# Side-chain swaps in a minibinder against a DUF3372 domain

The target was a DUF3372 domain-containing protein from a Pseudomonadota bacterium, or possibly one domain of it: MNQAFLDLIRIRKESPLFRLRTGDEINARVHFLETELGSAQPPGLLIMEVVDEAAGANLDPRFTRMLVALNVTNETMNFSHASFTGANLEKLYGKGAFAQEGGSGALNLPPRSITIWGQR

The starting design was a helical minibinder of 89 residues: KKKKKKKKKERRQEVRMLAYILSPLLVSEGGDAESKFETLAEFIKDTFGIEPDAVLDIIRKVVKKAGSTSDRDVILELFMEEMDELLDQ

Predicted complex (target, then binder):
């Protein structure tokens, strides 16, 4: 079994945010940030956030959200979002990068990749 | 051979783990659902060499069978039942 699969197992085991069971909980915590771009959404990009705070309840003492980024294109893709400004993202999985440039945060996503961050 | 059977079992476990992490995509009520299904299918193609149209058909079937059910475990099991036929190829 390769190390990447073992890392995903560990991430799932360590965070309740990847173990949401019901549609109500999923809809309350899960958002797809790329959809905010409407018709400007790049094909083959998916940015799933799972927020820790919902209706006064917190599940993960380590992180305020998880970010899962998929780039299924053959090109390196960048993605910015207002919530990335000043964010402290810890990479948990994958090859993507995150940087603050000029006061805004951007994900840099290699071709054909999945990356997972936890925000502190 | 044993090695081939073990590799098939590992592929199934890997598909299940990725589907588990991304399962909110299958449950979420948000718009643009079809675009998300296409992205997931393409990712599975990239990772496992499975035709994206076949995976996309499975996703659509699972979502239809689930109807108003929003239990992540039920949806994941439906997805894996359909995927098992492709993974046996």
């Amino acid at each position: 079994m390769n190390q990447a699969f073992l890392d995903l197992i560990r991430i799932r085991k360590e965070s309740p945010l990847f173990r949401l069971r019901t549609g109500d909980e999923i809809n309350a915590r899960v958002h797809f940030l790329e959809t905010e771009l409407g018709s400007a959404q790049p094909p083959g990009l998916l940015i799933m956030e799972v927020v820790d705070e919902a209706a006064g309840a917190n599940l993960d003492p380590r992180f305020t959200r998880m970010l899962v980024a998929l780039n299924v294109t053959n090109e390196t893709m960048n993605f910015s979002h207002a919530s990335f400004t000043g964010a402290n993202l810890e990479k948990l999985y994958g090859k993507g990068a995150f940087a603050q440039e000029g006061g805004s945060g951007a994900l840099n996503l290699p071709p054909r990749s999945i990356t997972i961050w936890g925000q502190r | 051979k044993k090695k081939k059977k073990k590799k098939k079992k590992e592929r199934r476990q890997e598909v299940r783990m990725l589907a588990y992490i991304l399962s909110p995509l299958l449950v979420s009520e948000g718009g643009d659902a079809e675009s998300k299904f296409e992205t997931l299918a393409e990712f599975i193609k990239d990772t496992f060499g499975i035709e994206p149209d076949a995976v996309l058909d499975i996703i659509r079937k699972v979502v239809k069978k689930a109807g108003s059910t929003s239990d992540r475990d039920v949806i994941l099991e439906l997805f894996m039942e359909e995927m098992d036929e492709l993974l046996d190829q």

The site combined the target's helices (F5, L8, I9, R12, I26), its strands (F32, L46, M48, L70, I114) and a loop running from F18 to T22. The binder met it with helices 1 and 2, adjoining loops and the start of helix 4. All structures and binding outcomes here came from a prediction model, and none was measured in an assay.

Each variant was compared with the parent sequence, meaning the best design up to that point. Residues belong to the binder unless identified as the target's.

## 1. S70F

S70, in the loop before helix 4, hydrogen-bonded to the backbone of target G23 through both its backbone and its side chain. The swap to phenylalanine was disfavored by the calculation. The ring lay against target R21, T22, G23 and I26, but the hydrogen bonds were gone, and the added surface probably could not repay their loss.

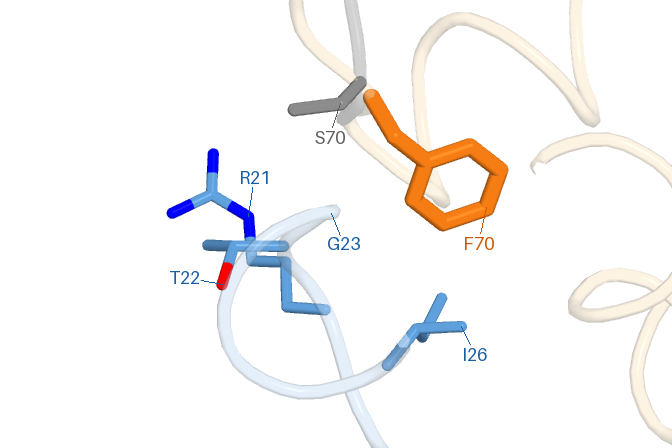
S70F near target R21, T22, G23 and I26, with the old side chain gray, the new one orange and target residues blue. In every panel, a dashed line is a polar contact in that particular model; the text goes by what most predictions agree on, which may be fewer bonds.

## 2. E42T

On helix 2, E42 touched target V72 and formed a salt bridge with target R112. Threonine made little difference in silico, and the parent sequence stayed. T42 still reached target V72 but gave up the salt bridge, which suggests that this charge pair was dispensable.

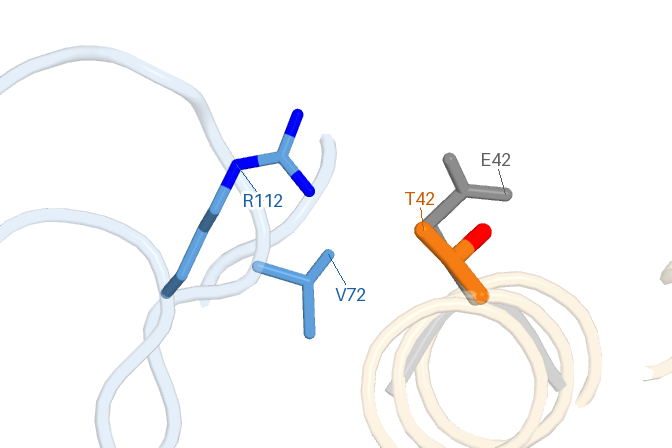
E42T beside target V72 and R112.

## 3. P24G

P24, in helix 1, rested against target V30 and M48. Glycine here was expected to hurt badly. The model could no longer place the binder with confidence. Proline supplies a compact nonpolar ring and restricts the backbone, and glycine does neither, so lost packing and added flexibility may both have mattered.

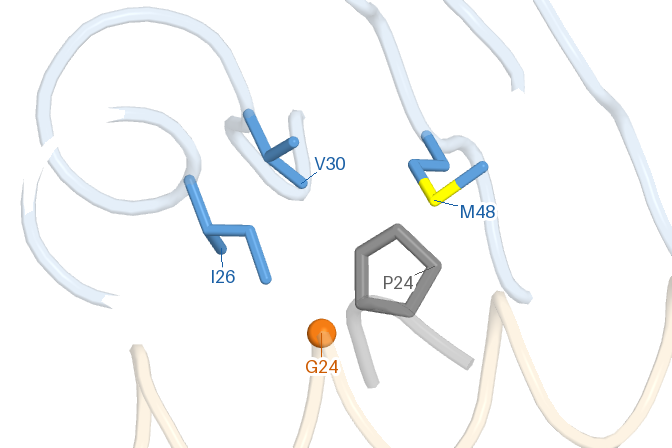
P24G with target I26, V30 and M48.

## 4. Y20W, P24A, K36T and R72E

Y20 lay against target R12 and R19, P24 against target V30 and M48, and K36 against target F32 and L46. R72 hydrogen-bonded to the backbone of target L20 and R21. Swapping all four produced a variant that greatly underperformed in silico, with no reliable binding arrangement. Losing the proline again was a plausible cause, but no swap could be singled out.

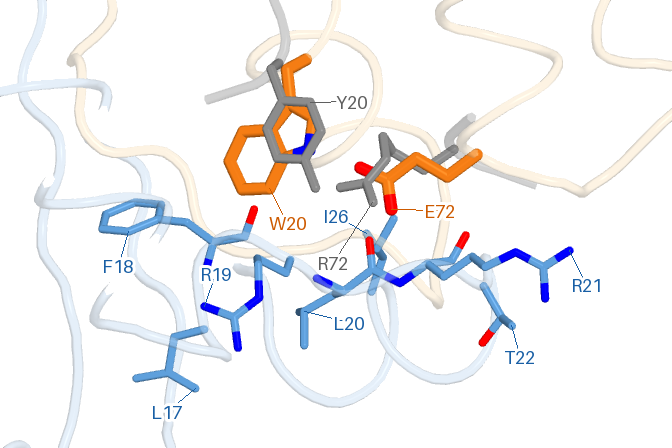
Y20W and R72E near target residues L17 to T22 and I26, with the variant laid onto the earlier design's pose.

## 5. I21V

I21, on helix 1, contacted target F18. The calculation strongly disfavored shortening it to valine. V21 touched target V68 instead and lost the aromatic neighbor. Although only one methylene group was removed, this hydrophobic spot apparently needed the reach of isoleucine.

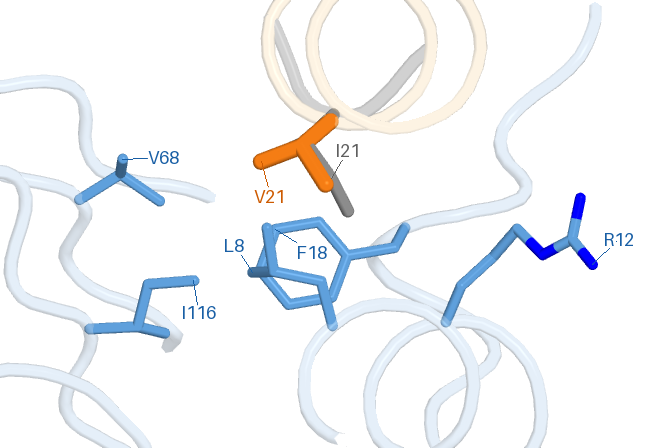
I21V among target L8, R12, F18, V68 and I116.

## 6. E29K

E29 sat in the loop after helix 1, against target N27. Reversing its charge was expected to help, and E29K entered the parent sequence. The lysine itself only grazed target N27. Elsewhere, K36 gained a hydrogen bond to target T35, F48 met target F5 and D73 paired with target R21, while L25 lost target L46. The benefit may have been indirect, since the lysine's own contacts did not explain it.

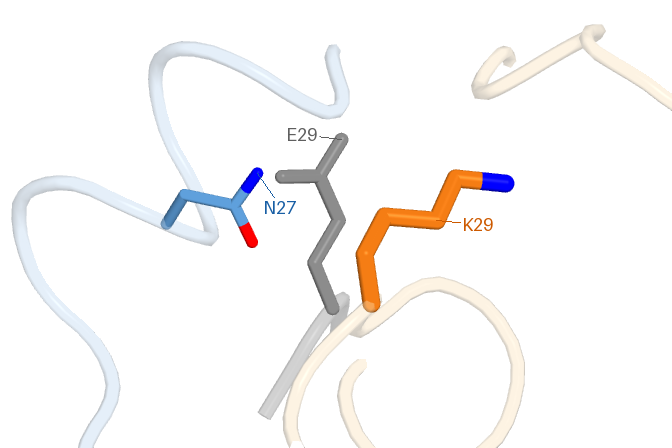
E29K next to target N27.

## 7. L25I

In the current parent sequence, L25 on helix 1 touched target F32. Its isomer isoleucine outperformed it in silico and was carried forward. I25 reached both target F32 and L46, while I21 gained target R12 and T39 gained target L70. Branching closer to the backbone probably suited this nonpolar strand surface better.

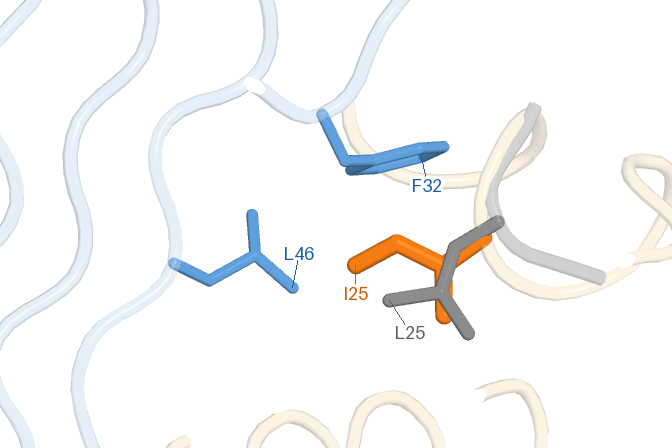
L25I with target F32 and L46.

## 8. E14L

E14, on helix 1, leaned against target M1 and F5. The leucine variant underperformed in silico. L14 made only glancing contact with target N2, F5 and L8, and I21 lost target R12. The more hydrophobic side chain seemingly found no snug seat at this edge of the site.

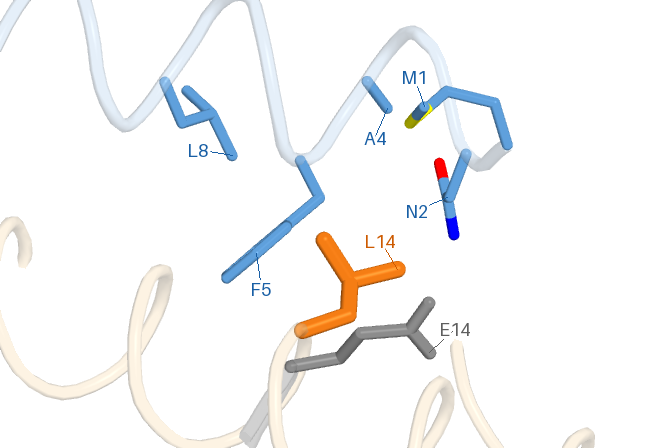
E14L near target M1, N2, A4, F5 and L8.

## 9. E14D, I21T, P24V and D71N

E14 touched target M1 and F5, I21 touched target R12 and F18, and P24 touched target V30 and M48. D71 formed a salt bridge with target R21. Together, the four swaps were heavily disfavored by the calculation, which yielded no trustworthy complex. Positions 21 and 24 had each proved sensitive alone, making them likely contributors, though the effects could not be separated.

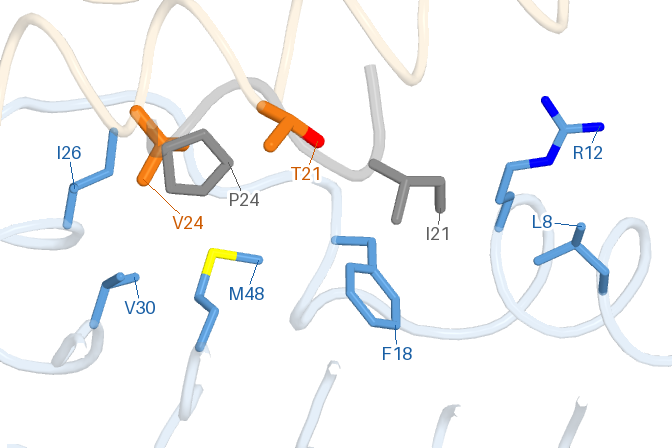
P24V and I21T with target L8, R12, F18, I26, V30 and M48.

## 10. I21F

Here I21, lying against target R12 and F18, was enlarged to phenylalanine. This swap was expected to hurt. The ring kept both neighbors and added target L8, I11 and I116, but Y20 lost target R19. Extra bulk may have nudged the helix out of place. With valine also disfavored, the position appeared to select for size and shape.

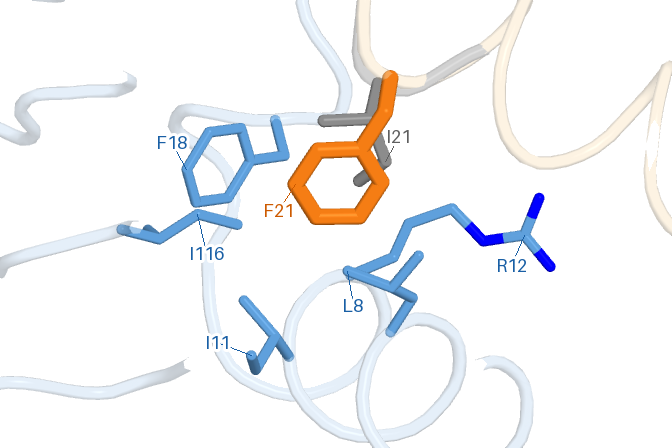
I21F among target L8, I11, R12, F18 and I116.

## 11. L22H

L22, on helix 1, contacted target L70. Histidine in its place underperformed by a wide margin in silico. H22 still touched target L70, but neighboring contacts shifted, with I21 losing target R12 and T39 losing target L70. A likely cost was burying polar ring nitrogens against a hydrophobic surface with no hydrogen-bond partner.

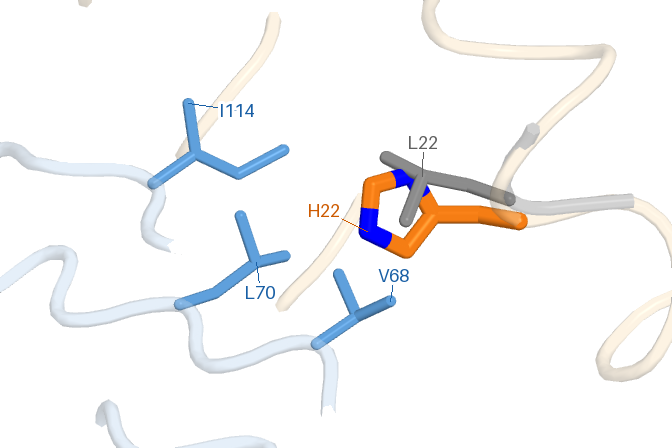
L22H facing target V68, L70 and I114.

## 12. M17E, K36R, D46Q and S70N

M17 lay against target L8, I9 and R12, and K36 against target F32 and L46. D46 formed a salt bridge with target R112, and S70 hydrogen-bonded to target G23. The calculation favored the combination, so all four swaps joined the parent sequence.

E17 stayed against target I9 and formed a salt bridge with target R12, while R36 kept the lysine's neighbors. Q46 traded its salt bridge for a hydrogen bond to the backbone of target V72, still touching target R112. N70 preserved the backbone-to-backbone bond with target G23, and R72 gained a bond to the backbone of target R19. The new polar pairings may have supplied the gain, but no single swap could be credited.

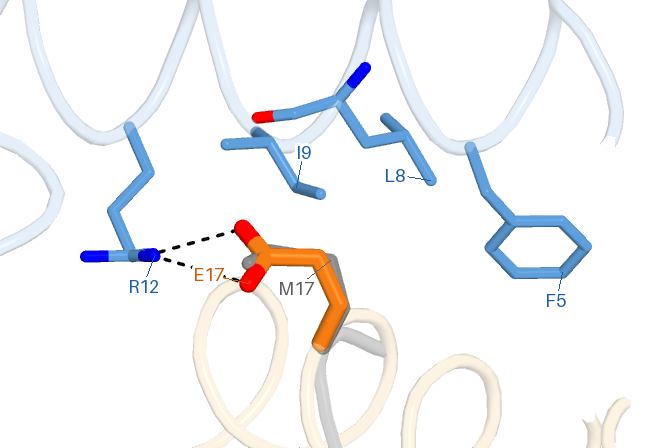
M17E beside target F5, L8, I9 and R12.

## 13. Y20N

Y20, on helix 1, spanned target R12 and R19. The calculation was essentially indifferent to asparagine, and tyrosine was retained. N20 touched only target R12, and R72 lost its bond to target R19. Neither the aromatic ring nor that hydrogen bond appeared essential.

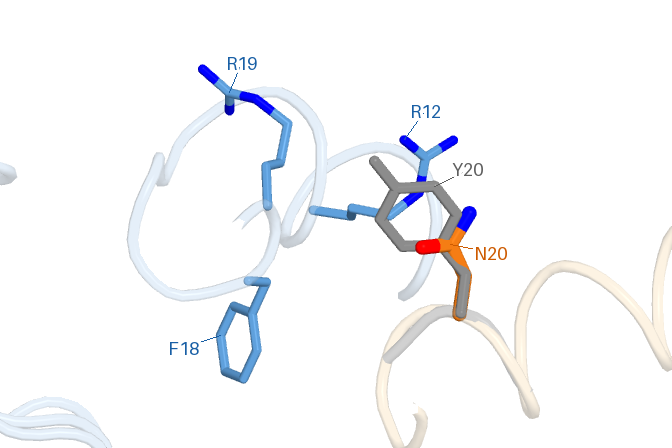
Y20N with target R12, F18 and R19.

## 14. E17M, L18K, R36F and F48W

E17 touched target I9 and paired with target R12, while L18 brushed target F5, L8 and I114. R36 lay on target F32 and L46, and F48 on target F5. This set of swaps was expected to hurt severely, and the binder's placement became uncertain. Methionine had been accommodated at position 17 earlier, so a lysine amid nonpolar residues or crowding by the new rings seemed more likely causes, though neither was tested alone.

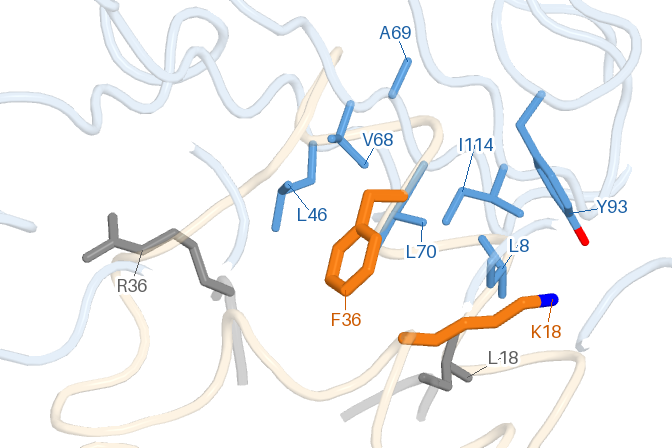
R36F and L18K near target L8, L46, V68, L70 and I114, with the variant laid onto the earlier design's pose.

## 15. T39V

From helix 2, T39 contacted target G44, L46, L70 and V72. Valine performed about equally in silico and was not adopted. It kept the same neighbors, suggesting that the small branched shape mattered more than the hydroxyl group.

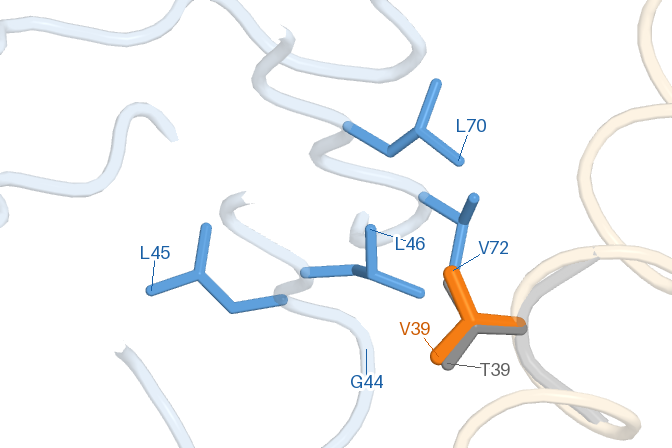
T39V against target G44, L45, L46, L70 and V72.

## 16. E17L, L22F, F43H and N70G

E17 met target I9 and R12, L22 met target L70, and F43 covered target L70, V72, S113 and I114. N70 hydrogen-bonded to target G23. The four swaps together were expected neither to help nor to hurt, leaving the parent sequence unchanged.

L17 exchanged the salt bridge for contact with target F5, L8, I9 and R12. F22 spread across target V68, L70 and I114, whereas H43 reached only target L70 and I114. G70 kept the backbone bond. Gains and losses may have cancelled, but position 22 evidently could hold a nonpolar ring in this setting.

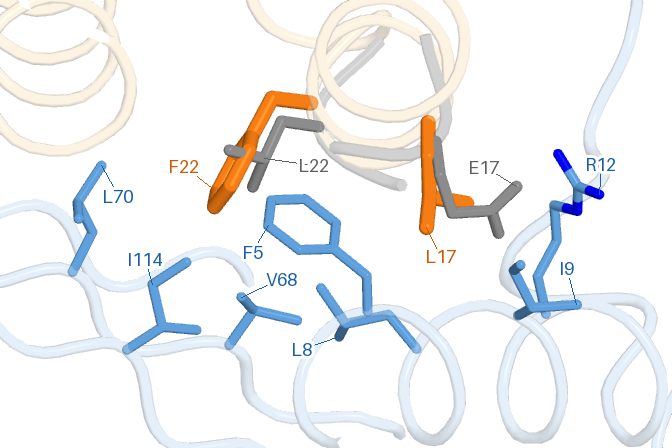
E17L and L22F with target F5, L8, I9, R12, V68, L70 and I114.

## 17. R72L

R72, on helix 4, hydrogen-bonded to the backbone of target R19, L20 and R21. Leucine was disfavored by the calculation. L72 kept the backbone-to-backbone bond with target R21 and touched target I26, but the side-chain bonds vanished, as did the salt bridge from D71 to target R21. The loop's exposed carbonyls probably called for a hydrogen-bond donor.

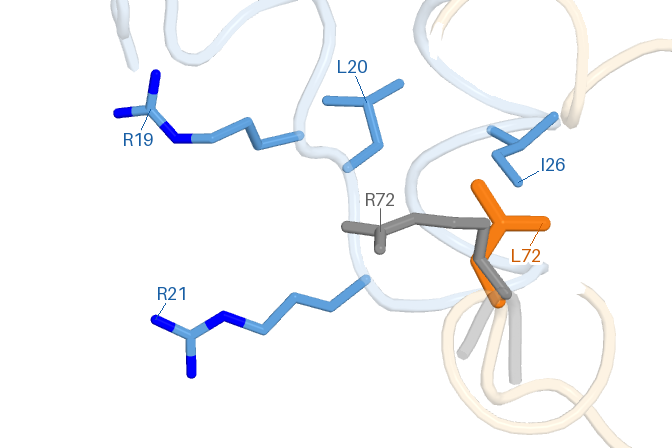
R72L alongside target R19, L20, R21 and I26.

## 18. G30E

G30, in the loop after helix 1, had no lasting contact with the target. Glutamate left the predicted outcome about level and was not kept. E30 touched target H31 and hydrogen-bonded to the backbone of target F32. The costs of desolvating a charge and replacing a loop glycine may have offset these contacts.

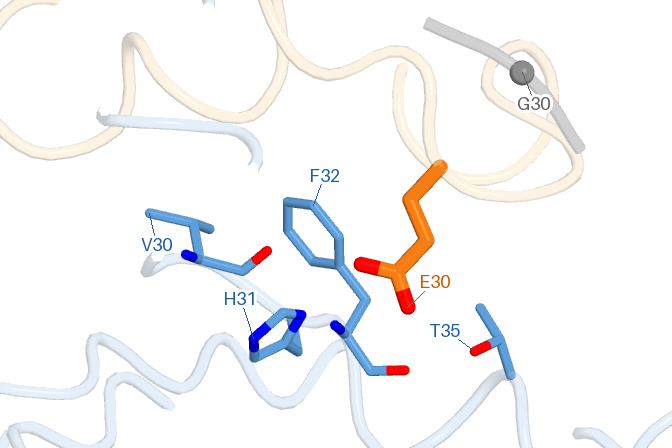
G30E near target V30, H31, F32 and T35, with the old binder laid onto the new pose.

## The final design

The best design was variant 12, which carried M17E, L25I, E29K, K36R, D46Q and S70N: KKKKKKKKKERRQEVRELAYILSPILVSKGGDAESRFETLAEFIKQTFGIEPDAVLDIIRKVVKKAGSTNDRDVILELFMEEMDELLDQ

It far outperformed the starting design in silico, and its interface was predicted with confidence.

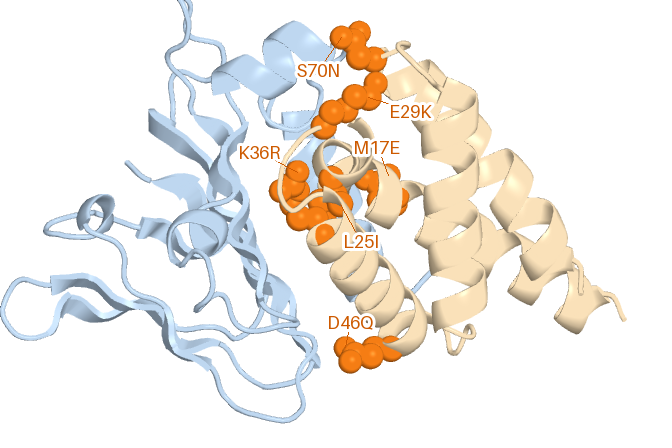
The final complex, with the target pale blue, the binder pale orange and side chains that differ from the start as orange spheres.

## What this target wants from a binder

The predictions favored a closely fitted nonpolar center on helix 1: isoleucine at 21 against target F18, a hydrophobic residue at 22 against target L70, proline at 24 against target V30 and M48, and isoleucine at 25 against target F32 and L46. Helix 2 extended this surface with F43 and a small branched residue, threonine or valine, at 39.

Around that center, they favored a backbone hydrogen bond from position 70 to target G23 and an arginine at 72 donating to the target's loop. Glutamate was preferred to leucine at 14, and lysine to glutamate at 29. E17, R36, Q46 and N70 were supported only as a group, while positions 20, 30 and 42 tolerated the single swaps tried.

The changes to avoid, on these predictions, were shrinking or enlarging I21, putting histidine at 22, removing P24, and trading the hydrogen bonds at 70 or 72 for hydrophobic contact. Touching more of the target did not by itself improve predicted binding.